# Side-chain substitutions in a minibinder against thioredoxin

The target is thioredoxin from an unclassified *Bacteriovorax*.

Target sequence: MKKILGSCPSCHALNKIEASDVKKQPICGKCKTPLAFHDLVQDVTTEEFDKIVRNSSIPIIVDFWASWCGPCQQYGPTFQMVSNEYGGHVQFLKVNTEKNQDLAARLGVRGIPATMMIKDGKITGNIAGAMNYDQLRSWVEQNK

Starting binder sequence: SLRRLLRRLERPGISEEELDAVLEEFVRIIQLSPRARRYGRRAGPEFAADFIRNEIAHEEARQ

Here is the predicted structure of the unmutated complex.
Amino acid sequence: MKKILGSCPSCHALNKIEASDVKKQPICGKCKTPLAFHDLVQDVTTEEFDKIVRNSSIPIIVDFWASWCGPCQQYGPTFQMVSNEYGGHVQFLKVNTEKNQDLAARLGVRGIPATMMIKDGKITGNIAGAMNYDQLRSWVEQNK
Amino acid sequence: SLRRLLRRLERPGISEEELDAVLEEFVRIIQLSPRARRYGRRAGPEFAADFIRNEIAHEEARQ
């Protein structure tokens, strides 16, 4: 049974969502706001990130990016394409470091793009720089 | 080649047929799943172009 954790963009409640139901536009169980998880990848704030990390029982992979970062923009599509291969087995998150400087500092993010694997609330993998499709797929397999 | 595919995606007013043709070709070059092709079509030509630019950047770095 493949489930991801989704934070409601309106009320920030966590929702457990079947990976197969993501494309059916699920609604938040608390406030009924539509949850737009079309791609199994979520842009999250620091607060949402912390809630998901605390509550997740599956590995979490994170793309740290910024709008001024050209390589980050080109890496994002690769991150999304790889996410489609994992369904609910690995949760894919994106964190805008311009809007979440506190989180980036706390996790020691120095250069972007940066990719981190988090398991049981601990950083278990960390790599700087954009990866191509095959590199990211291999890295996820090695670290999940 | 990936540069040829990128040039096709960068043409103004790319049709849905041409986008699908480009995506089918690059799926085979990098061996993406059919699901990946359908996603790229829905996400549009700018998404596909950025994906290909990232692949080109890594191809050039290996040289």

Every structure and binding outcome discussed here comes from computational prediction rather than measurement.

## Helix 4 and the target's 130–132 loop

The first mutant, E55L, is predicted to be a far worse binder than the starting design, which remains the incumbent, or best design so far. In binder helix 4, Glu55 rests against target Asn132 and hydrogen-bonds to the backbone of target Tyr133. Leucine cannot form that bond, which may explain why no reliable complex emerges.

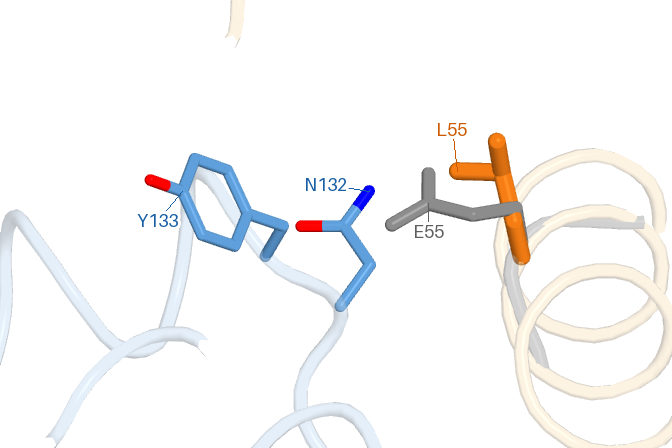
E55L overlaid on the earlier pose near target Asn132 and Tyr133, with the old side chain gray, the new one orange and target residues blue. Throughout, dashed lines are the polar contacts of just the one model drawn; the text goes by what most predictions agree on, which may be fewer bonds.

Applied to the incumbent, H58M is predicted to favor binding and is carried forward. Like histidine, Met58 lies against target Ala130, Met131 and Asn132, although it gives up a hydrogen bond to target Gln135. A flexible, nonpolar side chain may fit this loop better. Elsewhere, binder Arg42 no longer sits near the like charge of target Lys23.

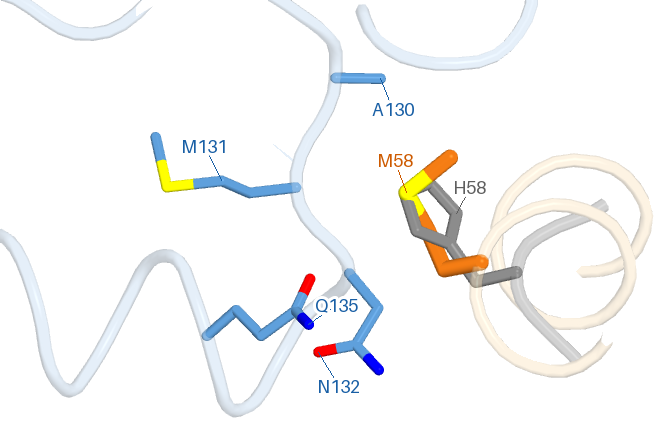
H58M beside target Ala130, Met131, Asn132 and Gln135.

## Helices 3 and 4 along the target helix

For R35F+R53K, the predicted consequence is a large loss in complex formation. In helix 3, Phe35 still touches target Asn84 but lacks arginine's hydrogen bond to that residue's backbone and its contact with target His38. In helix 4, Lys53 preserves the contact with target Gln74. Binder Ala36 also parts from target Met81, and neither mutation can be blamed alone.

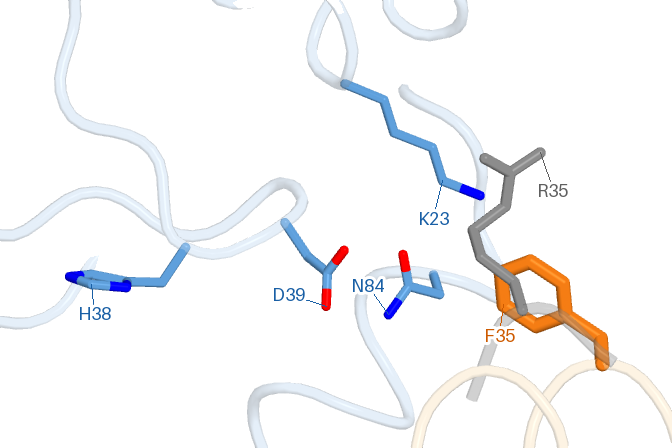
R35F with target Lys23, His38, Asp39 and Asn84.

A43M is expected to make a worse binder. Ala43, in helix 3, has no stable partner on the target, and methionine only grazes target Gln80. The longer side chain thus adds little packing, though the contacts do not explain the decline.

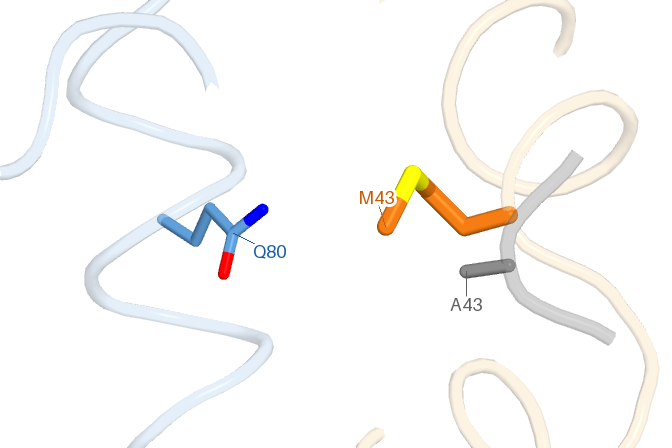
A43M near target Gln80.

Introduced into the incumbent, N54M strongly disfavors predicted binding. Asn54, in helix 4, touches target Gln74 and hydrogen-bonds to target Thr78 and the Met131 backbone, bridging the target's helix and loop. Methionine lacks the amide for this bridge, a likely reason the mutant cannot be placed with confidence.

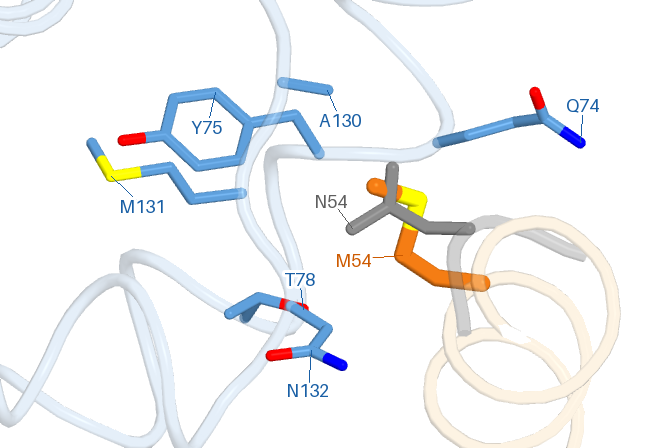
N54M among target Gln74, Thr78, Met131 and their neighbors.

Y39F+G40A brings a computed gain in complex formation and becomes the incumbent. In helix 3, Phe39 keeps tyrosine's contacts with target Gln80 and Asn84 and adds one with target Asp39. Ala40 settles against target Met81, which glycine scarcely reaches. Its methyl group may both fill space and steady the helix, but the two mutations are not tested separately.

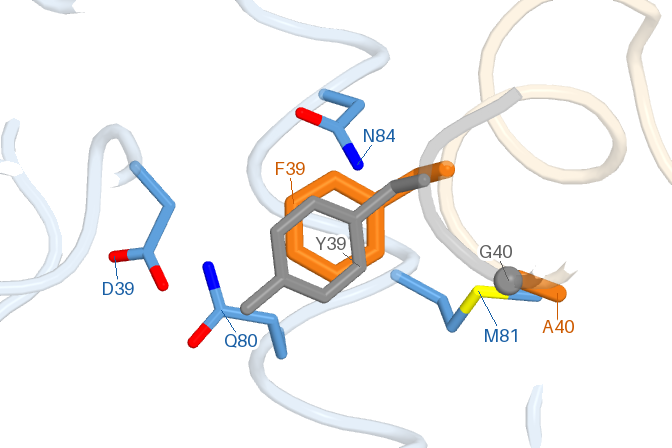
Y39F+G40A with target Asp39, Gln80, Met81 and Asn84.

R53V is modelled as a much worse binder. Both arginine and valine touch target Gln74, so the contacts leave the result unexplained. Valine's low helix propensity may contribute by unsettling helix 4.

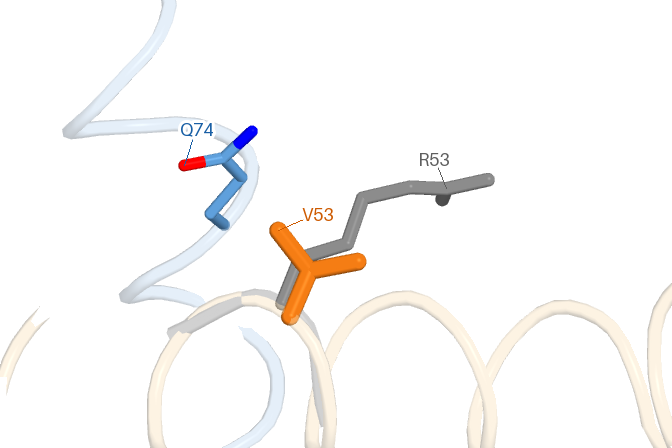
R53V beside target Gln74.

On the same incumbent, F47K is predicted to disfavor binding sharply. Phe47, in helix 4, covers target Pro77, Gln80 and Met81, whereas lysine merely brushes the first two. Binder Ala40 also loses target Met81, and binder Arg35 its bond to the target Asn84 backbone. A slender, charged chain appears to be a poor substitute for a ring on this largely nonpolar patch.

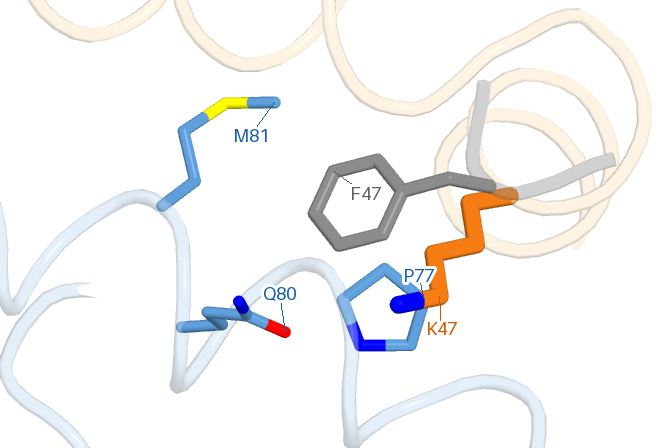
F47K with target Pro77, Gln80 and Met81.

A43M, now made alongside Phe39 and Ala40, makes essentially no difference to predicted complex formation and is not retained. Where alanine has no steady contact, methionine skims target Asp39 and Gln80. Meanwhile, binder Ser33 loses a hydrogen bond to target Glu85, and binder Ala36 and Glu55 lose their packing against target Met81 and Asn132, respectively. Extra bulk here helps in neither background.

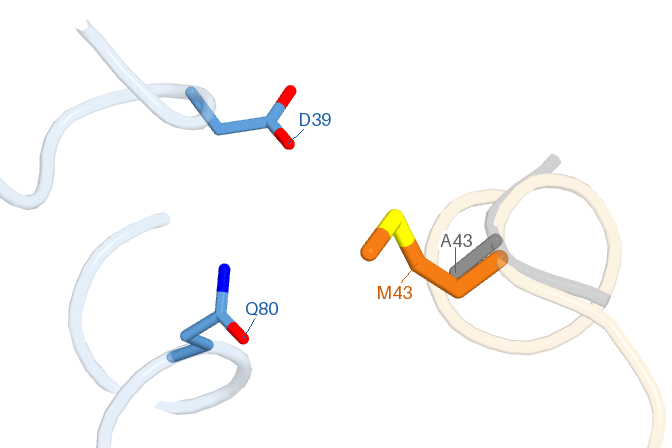
A43M near target Asp39 and Gln80.

N54D is expected to be a far poorer binder, and no dependable complex is found. Aspartate matches asparagine in shape but is charged, and its side chain cannot donate a hydrogen bond. Together with N54M, this suggests that the bridge between target Thr78 and the Met131 backbone needs a neutral amide.

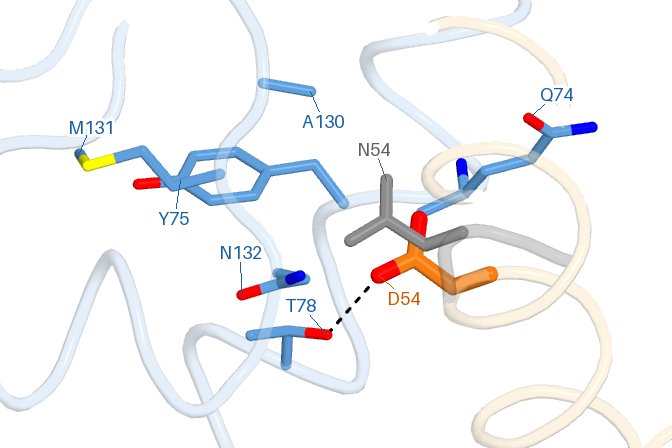
N54D with target Gln74, Thr78, Met131 and nearby residues.

## The surface around target Met81 and Tyr133

Applied to the incumbent, F51Q+R62K heavily disfavors computed binding and leaves the binder's placement uncertain. In helix 4, Phe51 nestles among target Pro77, Thr78, Met81 and Tyr133, while Arg62 only just reaches target Asn132 and Gln135. Exchanging the central ring for a polar amide seems the likelier cause, although no mutant isolates it.

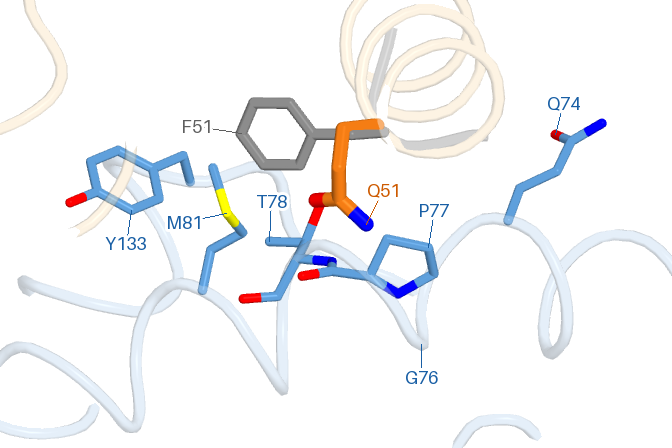
F51Q overlaid on the earlier pose, with target Pro77, Thr78, Met81 and Tyr133.

The predicted effect of L32R+F47L on complex formation is a large loss, with no convincing bound arrangement. In the incumbent, loop residue Leu32 touches target Met81 and Tyr133, and Phe47 covers target Pro77, Gln80 and Met81. One mutation brings charge to this surface and the other shrinks its nonpolar cover; either or both could be responsible.

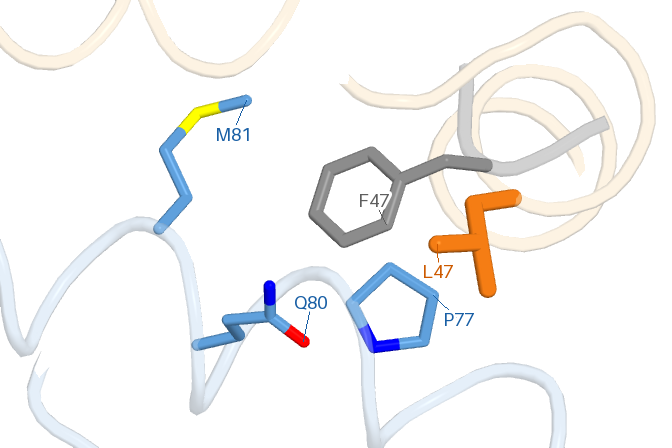
F47L beside target Pro77, Gln80 and Met81.

L32F is predicted to be a better binder and becomes the incumbent. Phenylalanine keeps leucine's partners, target Met81 and Tyr133, and its broad ring may suit their sulfur and aromatic groups better. The backbone of binder Ser33 gains a hydrogen bond to target Glu85, while target Asn84 loses its backbone bond from binder Arg35 and its contact with binder Phe39.

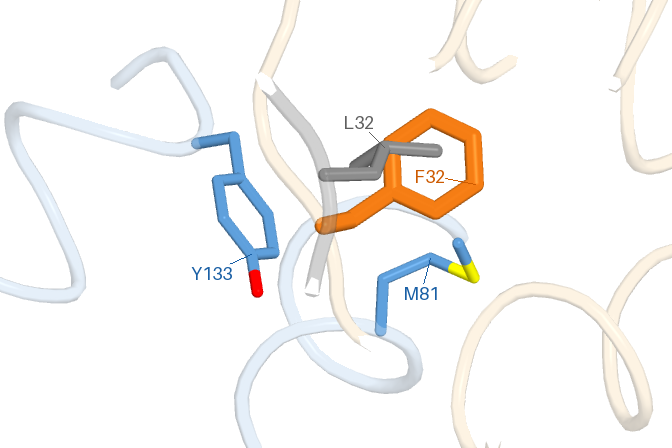
L32F with target Met81 and Tyr133.

## The target loop and the center of the interface

Placed in this incumbent, E55R strongly disfavors modelled binding, and the complex is no longer well defined. Glutamate lies against target Asn132 and presumably accepts its hydrogen bond from the backbone NH of target Tyr133, at the start of a helix, where negative charge is generally welcome. Arginine reverses the charge and offers donors instead.

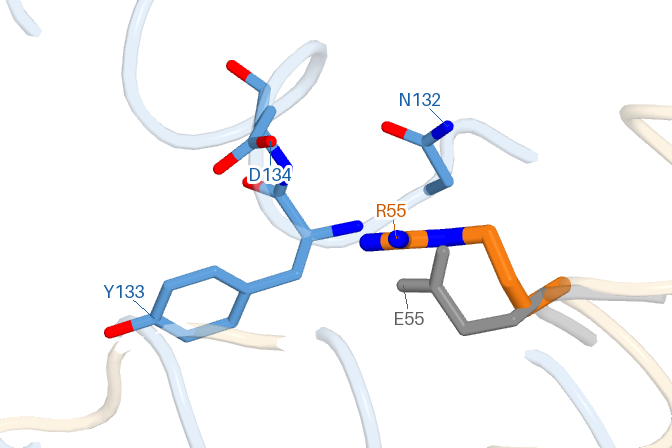
E55R overlaid on the earlier pose, with target Asn132, Tyr133 and Asp134.

For A36L+M58E, the computed result is a large loss in complex formation, without a trustworthy binding mode. Ala36, in helix 3, sits against target Met81 and Asn84, where leucine may be too bulky. Glu58 would put a charge where methionine covers target Ala130, Met131 and Asn132. The two effects cannot be separated.

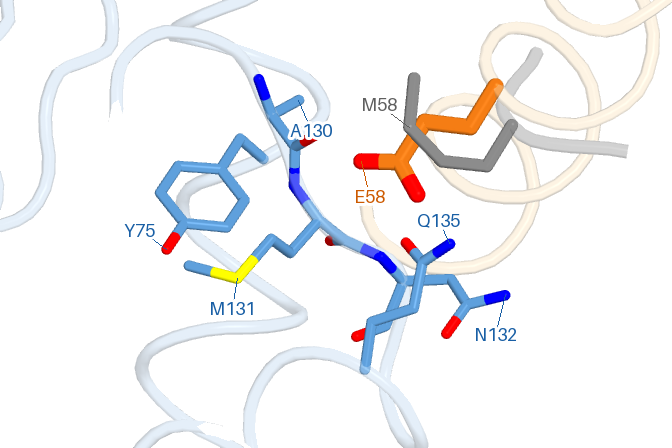
M58E overlaid on the earlier pose, with target Ala130, Met131, Asn132 and their neighbors.

E55F is expected to bind far less well and yields no reliable placement. The ring cannot replace glutamate's hydrogen bond to the target Tyr133 backbone. Since aliphatic, basic and aromatic replacements all fare badly, the carboxylate probably matters more than simple packing against target Asn132.

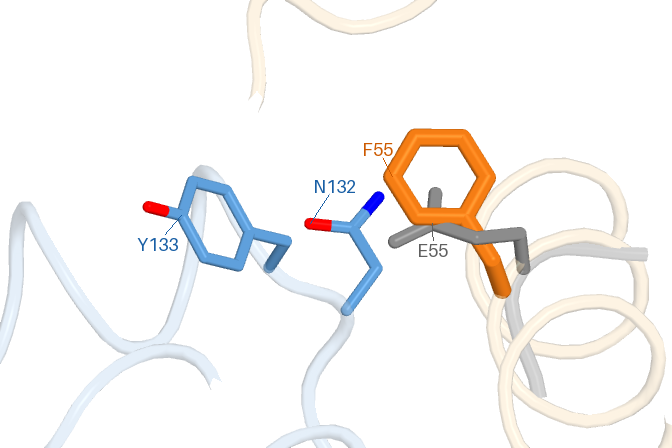
E55F overlaid on the earlier pose beside target Asn132 and Tyr133.

Applied to the incumbent, A36V is predicted to disfavor binding greatly. Valine keeps alanine's contact with target Met81 but exchanges target Asn84 for Tyr133. Binder Phe39 gains target Met81 and Asn84, yet the binder loop suffers: Ile30 leaves target Tyr133, Phe32 leaves target Met81, and Ser33 loses its backbone bond to target Glu85. Added bulk seems to displace the loop, consistent with the result for the mutant containing A36L.

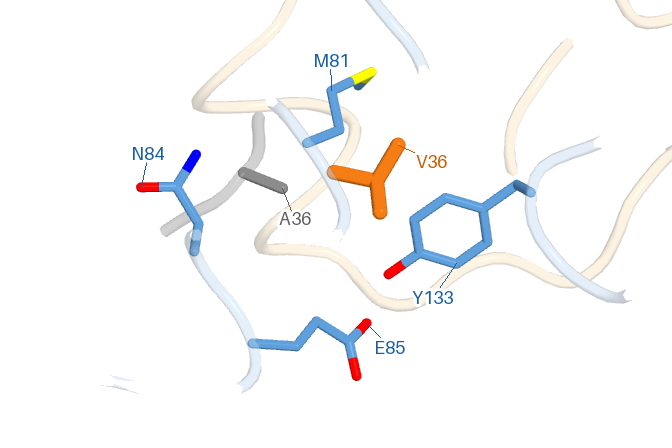
A36V among target Met81, Asn84, Glu85 and Tyr133.

## The target helix from Gln74 to Glu85

S33G+R53E produces a predicted loss in complex formation. Loop residue Ser33 bonds to target Glu85 through both backbone and side chain, whereas glycine makes only glancing contact with target Glu85 and Tyr133. Glu53, like arginine, touches target Gln74. The missing bonds offer an explanation, but the charge reversal may also contribute.

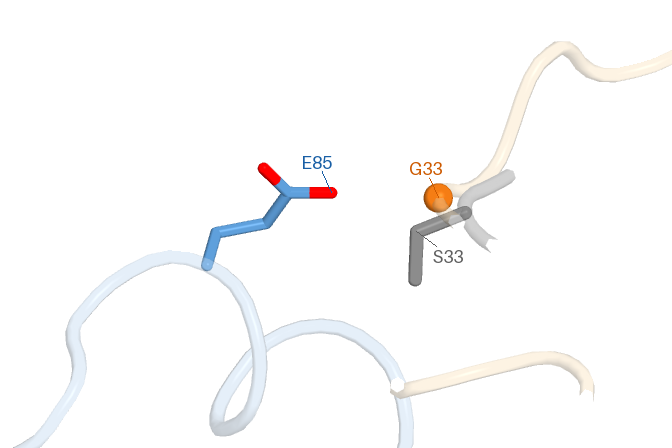
S33G beside target Glu85.

F47I+N54T is modelled as a far worse binder with no credible docked position. Isoleucine removes the ring over target Pro77, Gln80 and Met81, and threonine may be too short to link target Thr78 with the Met131 backbone. Both are β-branched and could also strain helix 4, so their separate contributions remain unknown.

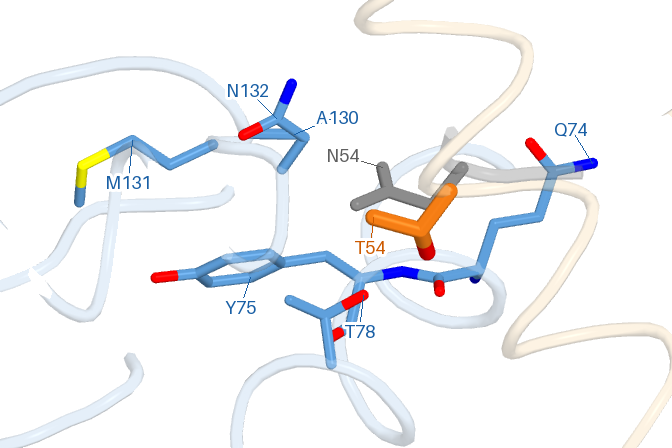
N54T overlaid on the earlier pose, with target Gln74, Thr78, Met131 and their neighbors.

## The interface as a whole

The best design carries L32F+Y39F+G40A+H58M. It is predicted to bind far better than the starting design, with a confidently modelled interface.

Final binder sequence: SLRRLLRRLERPGISEEELDAVLEEFVRIIQFSPRARRFARRAGPEFAADFIRNEIAMEEARQ

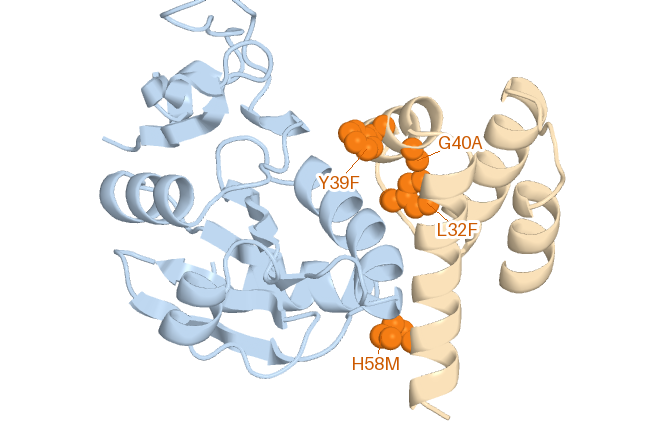
The final complex, with the target pale blue, the binder pale orange and side chains that differ from the start as orange spheres.

The predictions favor a binder that covers target Pro77, Met81 and Tyr133 with aromatic side chains, here Phe32, Phe47 and Phe51, beside a small Ala36. Binder Phe39 and Ala40 are favored as a pair, and flexible, nonpolar Met58 suits the target's 130–132 loop.

Around this core, they favor specific polar partners: the amide of Asn54 for target Thr78 and the Met131 backbone, the carboxylate of Glu55 for the target Tyr133 backbone and, less certainly, Ser33 for target Glu85. Binder Arg53 is best retained, for unclear reasons. So, tentatively, is Arg35, which forms a salt bridge with target Asp39 in the final model.

The predictions argue against enlarging binder position 36, bringing charged or polar groups into the aromatic core, or replacing Asn54 or Glu55, and they show no benefit from methionine at position 43.